The target is a PF14277 domain protein from Bacillota, and the sequence shown may be just one domain of it. The site is a mostly helical surface where aromatic and aliphatic side chains lie among polar and acidic ones. The binder is a 74-residue minibinder with three helices. Every structure and binding effect described here is computed by a predictive model, not measured.

Target sequence: MELTDKFEIKIFILFLLKNIKEPLEFSMINDIVIQDGYVNYFDFAICFAELLENGQILEQKRKEDSHPVYVITPAGEEAVSNVQMKLFTTVREKALRSALRLLAFYKTGNRISSDLEELPNGYMLSCKIEDKDKVLMNLQVFLTEKYYADKLRKNFDDRAENVYKGVLSLLSGDVNYIFDE

Starting binder sequence: SRRRRAEFVIRLLERYAARARAEAPDSPRKRRVLAEYEEQAAKLFKQLRLNPGSEEVLREVQEEFARLSAEMKQ

Structure prediction before any mutation:
Amino acid sequence: MELTDKFEIKIFILFLLKNIKEPLEFSMINDIVIQDGYVNYFDFAICFAELLENGQILEQKRKEDSHPVYVITPAGEEAVSNVQMKLFTTVREKALRSALRLLAFYKTGNRISSDLEELPNGYMLSCKIEDKDKVLMNLQVFLTEKYYADKLRKNFDDRAENVYKGVLSLLSGDVNYIFDE
Amino acid sequence: SRRRRAEFVIRLLERYAARARAEAPDSPRKRRVLAEYEEQAAKLFKQLRLNPGSEEVLREVQEEFARLSAEMKQ
């Protein structure tokens, strides 16, 4: 379900920031808000700017050469507390869990990248996760259909931690992930 | 302020352009990313046109969109 009302989008952003309780950079807030498909990419930018203009979030500059971070303000917290959100409780809780998981993944210093190479008879999807000193996963999958390859690449880019855990689970023999029945 | 709205929209345009640059030149994936980018930008431009006082923001965003689109289609 996609939120199209700016008020609902702003309340959703504030809900996540209130529950995360730590300063975040713009790109990280963008990622956690967009990942589950509830908010359109450019609607986020407009709504985020309006939250800043309204004083419901605050920009803080840590150091001269660092990216600014953003925090929810008391006004923003009040706005969330005084509003019954359109999103059902179970959807909100899943979105918050997804956001916290992505943040934890980034805090370990992991970097993700992907590439889709066109070949004569198909496509090679490459998905990589790196630590500071080593490659944690380098997955290559040959695919014949471009649209499907694009879908898989987007899913990896949006949910790399889940993919990584799923690969580890399947390699360990968890039958719940086996597709050949 | 309206300058902050243009700033954040432009930052997202730049992030999207980075996704497109990561795609192989002349690839179907790059074309799909560019088409999606153009579709989303069109929605944004429509909303900005309907918002009183957004004329300068719209102009700045359209200029940056055109610049980035030309770079991505190379």

At the start, binder helix 1 supplies most of the interface. Its Phe8 sits among target Phe26, Ala45, Phe48, Ala49, Leu52 and Tyr70, while its Val9, Leu12, Leu13 and Tyr16 cover a neighboring patch that includes target Tyr41, Phe42 and Ile46.

The first variant, p.Arg15Leu in helix 1, is predicted to bind worse than the starting design. Binder Arg15 rests against target Ser27, hydrogen-bonds to Asn30 and forms a salt bridge with Asp31. Leucine can make neither polar interaction, which may explain the decline, although the variant cannot be placed reliably on the target. Arg15 stays.

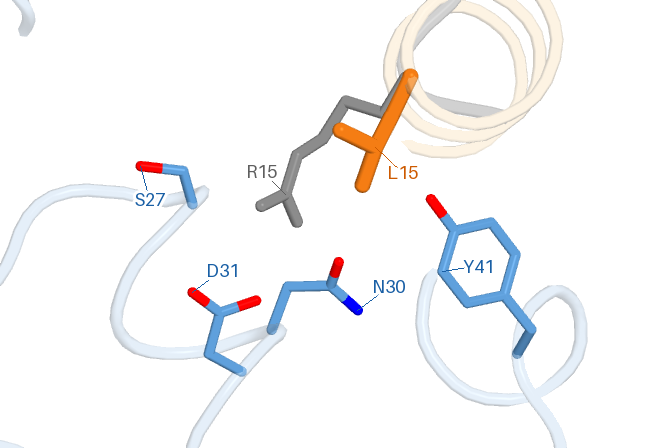
The p.Arg15Leu variant overlaid on the earlier pose near target Ser27, Asn30, Asp31 and Tyr41, with the old side chain gray, the new one orange and target residues blue. Only one of the repeated predictions is pictured each time, with dashes for its possible hydrogen bonds; the description keeps to bonds found in a majority of the models.

With p.Ala24Ile, predicted affinity is lower. Binder Ala24 lies in a loop and has no persistent contact with the target, and the variant's binding position is uncertain. The contacts do not explain this result, and the starting design remains the reference.

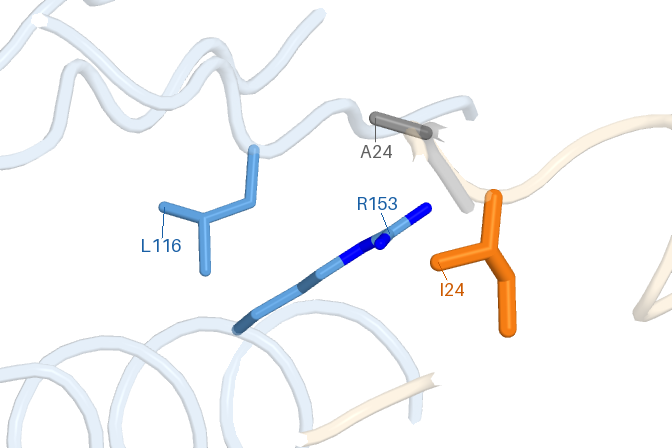
The p.Ala24Ile variant overlaid on the earlier pose, with target Leu116 and Arg153.

Reversing a charge in helix 1 with p.Arg11Glu gives higher predicted affinity. Both side chains lie against target Phe26, but the binder shifts. Its helix 3 residues Leu58 and Gln62 now reach target Phe42, and its Leu12 trades target Phe42 for Phe44. Binder Arg5 loses its salt bridge to target Glu50, and binder Phe8 leaves target Ala45. The benefit may come from this new seating, since the glutamate gains no partner of its own. This variant becomes the best design so far.

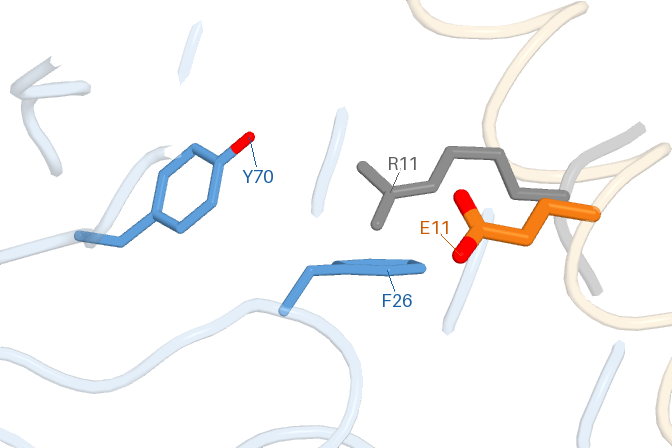
The p.Arg11Glu mutation beside target Phe26 and Tyr70.

The variant p.Glu7Arg, also a charge reversal in helix 1, is predicted to bind far worse than the best design so far. Binder Glu7 has no consistent target partner, and the arginine variant yields no trustworthy arrangement, so contacts offer no explanation. One possibility is that more positive charge destabilizes the already arginine-rich start of the helix. Glu7 is retained.

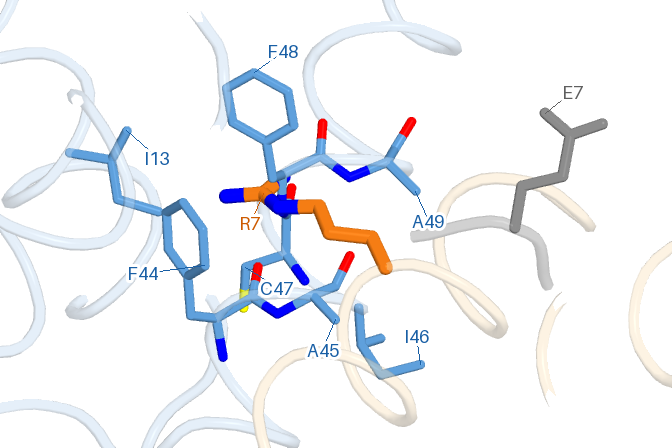
The p.Glu7Arg variant overlaid on the earlier pose, with target Ile13 and the stretch from Phe44 to Ala49.

In helix 3, p.Phe65Tyr makes predicted affinity much higher. Binder Phe65 touches only target Tyr41, whereas the tyrosine lies against Asn40, Tyr41 and Phe42 and hydrogen-bonds to the Tyr41 backbone. Binder Leu13 also picks up contact with target Phe42. The added hydroxyl probably anchors the ring at this edge of the site while preserving its aromatic packing. Tyr65 is carried forward with Glu11.

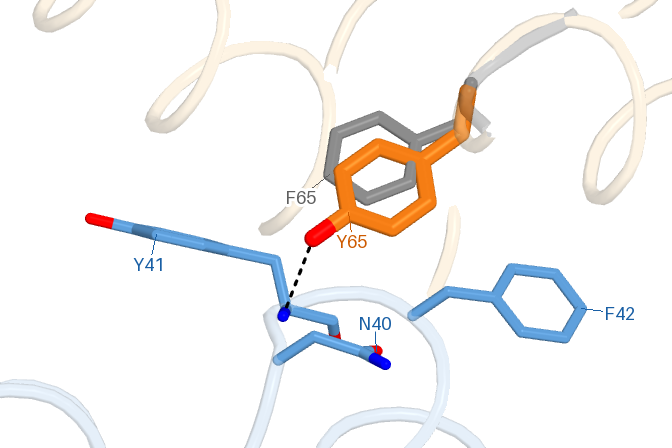
The p.Phe65Tyr mutation at target Asn40, Tyr41 and Phe42, with the old binder overlaid on the new pose.

Predicted affinity for p.Val9Ser, in helix 1, is much lower. Binder Val9 nestles against target Phe42 and Ala45, a nonpolar surface that a small, polar serine would probably cover poorly. This is an inference from the valine's contacts, because the model cannot settle where the variant sits. The mutation is dropped.

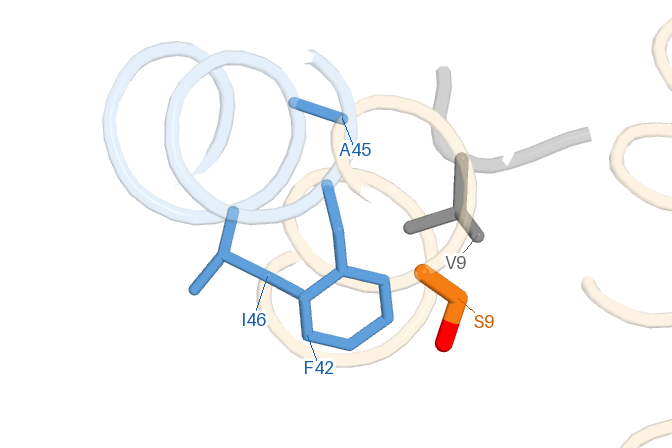
The p.Val9Ser variant overlaid on the earlier pose, with target Phe42, Ala45 and Ile46.

One helical turn along, p.Leu12Ala is predicted to bind better. Binder Leu12 contacts target Phe26, Asn30, Phe44 and Ala45, and alanine keeps only Phe26. Meanwhile, binder Phe8 gains contact with target Tyr70. Leucine may be too bulky here, so that trimming it lets the helix settle more comfortably: touching more residues need not mean fitting better. Ala12 joins Glu11 and Tyr65 in the best design so far.

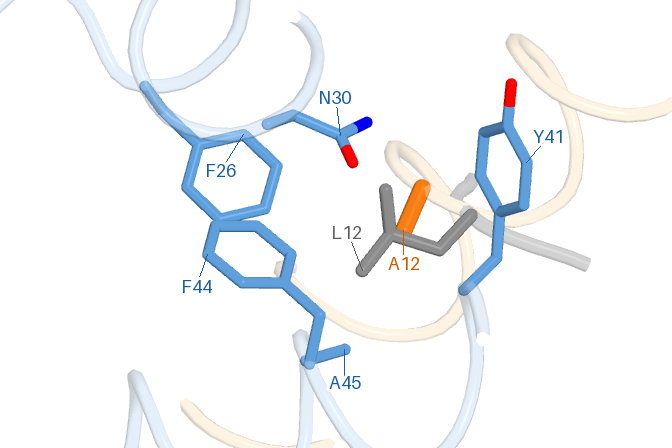
The p.Leu12Ala mutation among target Phe26, Asn30, Tyr41, Phe44 and Ala45.

The helix 1 mutation p.Phe8Leu leaves predicted affinity about the same. Leucine keeps the ring's contacts with target Phe26, Phe48 and Ala49 but no longer reaches Leu52 or Tyr70, and a salt bridge appears between binder Arg2 and target Glu53. A smaller hydrophobic group seems adequate in this pocket, perhaps helped by the new charge pair. Phe8 is kept.

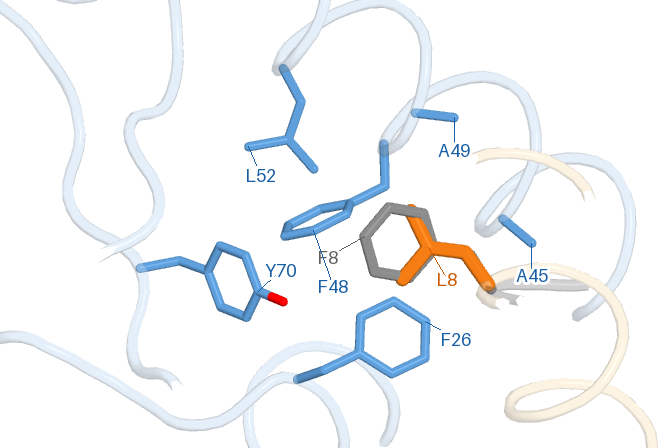
The p.Phe8Leu mutation among target Phe26, Ala45, Phe48, Ala49, Leu52 and Tyr70.

With p.Leu58Ile in helix 3, the design is predicted to bind about equally well. Binder Leu58 meets target Phe42 and Ile46, while its isomer, branched closer to the backbone, meets only Phe42. The reach to Ile46 appears dispensable from this position, and the leucine stays.

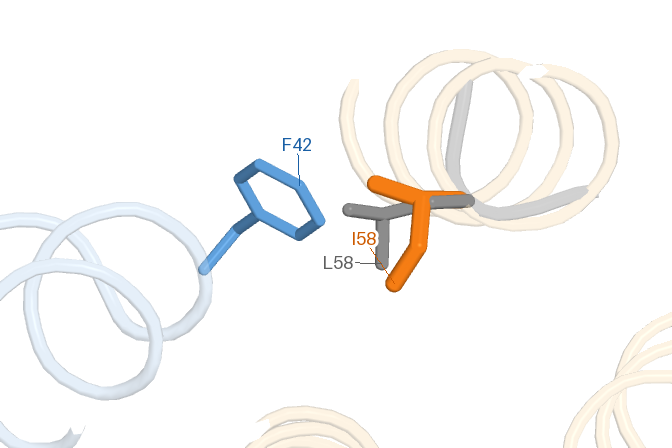
The p.Leu58Ile mutation beside target Phe42, with the old binder overlaid on the new pose.

Further along helix 3, p.Gln62Arg makes little difference to predicted affinity. Arginine lies against target Phe42 as glutamine does and adds a salt bridge to target Asp43. The cost of stripping water from the charges and ordering a long side chain may cancel the attraction. The mutation is not adopted.

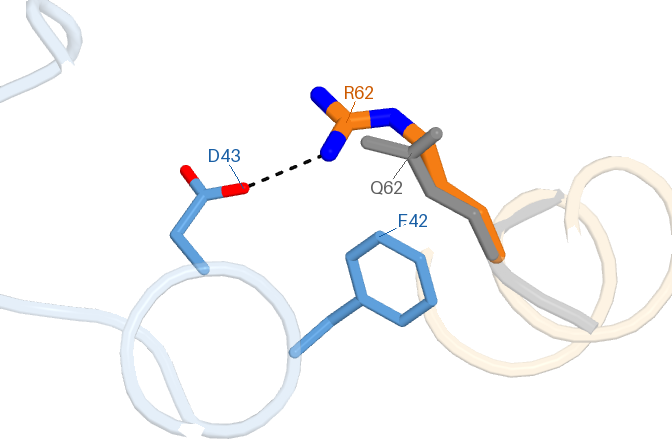
The p.Gln62Arg mutation near target Phe42 and Asp43, with the old binder overlaid on the new pose.

For p.Ala12Ser in helix 1, predicted affinity is essentially unchanged. Serine exchanges alanine's contact with target Phe26 for hydrogen bonds to target Asn30 and the Tyr41 backbone. Taken with the leucine result, this suggests that small size matters more than polarity here, at least when a hydroxyl can find partners. Ala12 remains.

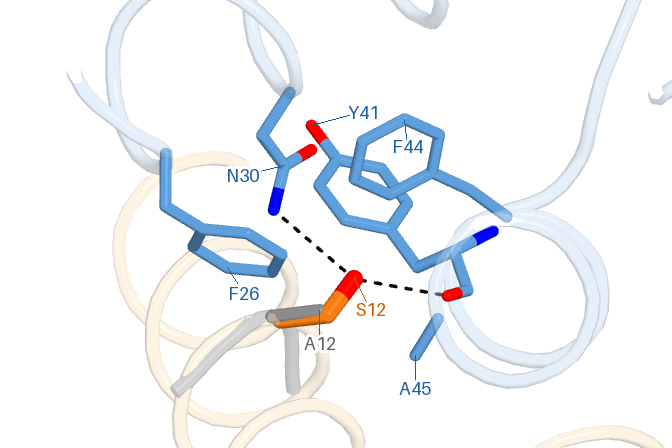
The p.Ala12Ser mutation among target Phe26, Asn30, Tyr41, Phe44 and Ala45.

At the adjacent position, p.Leu13Phe is predicted to bind worse. Binder Leu13 spans target Tyr41 and Phe42, but phenylalanine touches only Tyr41. Binder Ala12 gains a contact with that tyrosine, and binder Tyr37 a hydrogen bond to it. However, binder Arg19 and Tyr65 lose their hydrogen bonds to it, and Tyr65 also comes away from target Phe42. The larger ring plausibly disturbs the way Tyr65 is seated. The design keeps Leu13.

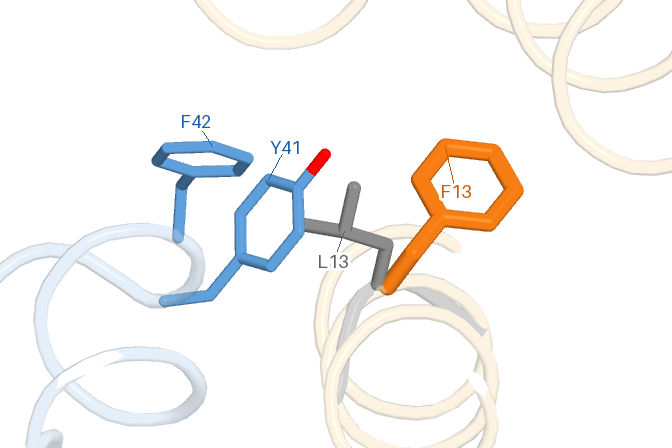
The p.Leu13Phe mutation beside target Tyr41 and Phe42.

Near the start of helix 1, p.Arg4Ala has a predicted affinity similar to that of the best design so far. Binder Arg4 forms a salt bridge with target Glu59 and a hydrogen bond with target Tyr70, while alanine makes no lasting contact. The hydrogen bond from binder Arg19 to target Tyr41 also disappears. These polar links seem to contribute little overall, but removing them brings no gain, so Arg4 stays.

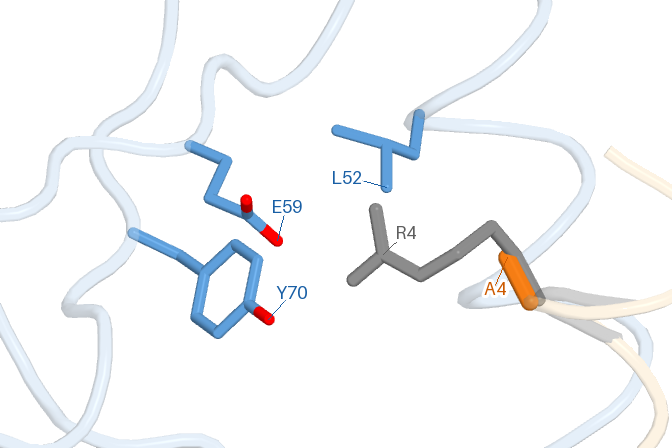
The p.Arg4Ala mutation near target Leu52, Glu59 and Tyr70.

Toward the other end of that helix, p.Arg19Val is predicted to bind about as well as the best design so far. Valine only grazes target Tyr41, to which the arginine hydrogen-bonds. Binder Arg15 moves its packing from target Ser27 to Tyr41, and binder Lys73 pairs with target Glu2. Either the lost bond is minor or these adjustments offset it. The mutation is set aside.

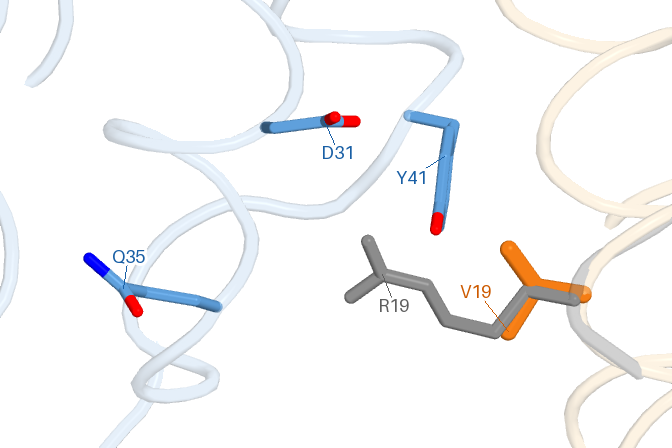
The p.Arg19Val mutation near target Asp31, Gln35 and Tyr41.

With p.Arg4Met, predicted affinity holds roughly level. Methionine gives up the arginine's links to target Glu59 and Tyr70 and leans on target Leu52 instead. Binder Lys73 gains a salt bridge to target Glu2, while binder Arg19 loses its hydrogen bond to target Tyr41. Charged, small and hydrophobic side chains thus fare alike at binder position 4, and the arginine is left in place.

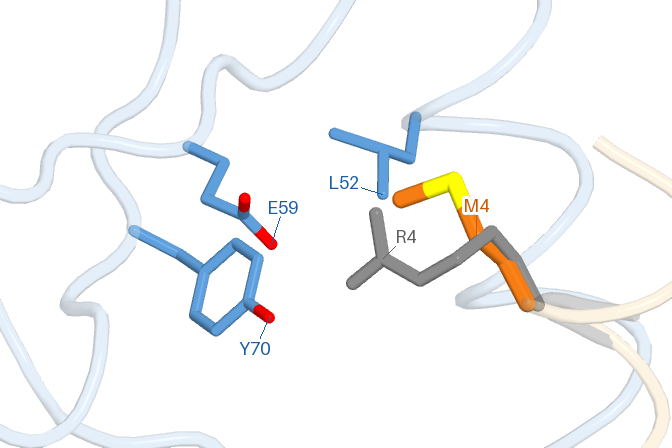
The p.Arg4Met mutation near target Leu52, Glu59 and Tyr70.

The best design overall is p.Arg11Glu + p.Leu12Ala + p.Phe65Tyr. It is predicted to bind far better than the starting design, and its interface is modelled with confidence.

Final binder sequence: SRRRRAEFVIEALERYAARARAEAPDSPRKRRVLAEYEEQAAKLFKQLRLNPGSEEVLREVQEEYARLSAEMKQ

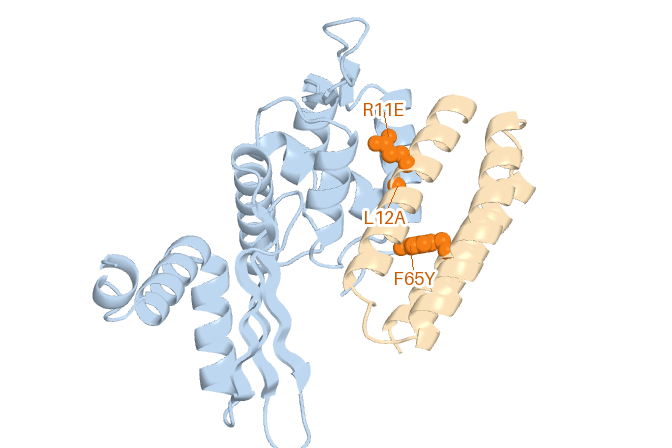
The whole final complex, with the target pale blue, the binder pale orange and the side chains of binder Glu11, Ala12 and Tyr65 as orange spheres.

The predictions favor a binder that lays helix 1 across the target's hydrophobic surface around Phe26, Ile46 and Ala49, with helix 3 closing over target Tyr41 and Phe42. On binder helix 1, that means phenylalanine or leucine at position 8, nonpolar valine at 9, glutamate over arginine at 11, a small residue at 12, leucine at 13, and arginine at 15 facing target Asp31. Binder Arg5 and Tyr16 also line the interface, though no variant tests them. On helix 3, the predictions strongly favor tyrosine at 65, which combines ring packing with a hydrogen bond to the target backbone, and accept leucine or isoleucine at 58.

Binder positions 4, 19 and 62 tolerate the replacements tried, and variants with new peripheral salt bridges show no clear predicted gain. The changes to avoid in the binder are serine at 9, leucine's bulk at 12, phenylalanine at 13 and leucine at 15, along with arginine at 7 and isoleucine at 24, which lower predicted affinity even though the original residues make no stable contact with the target.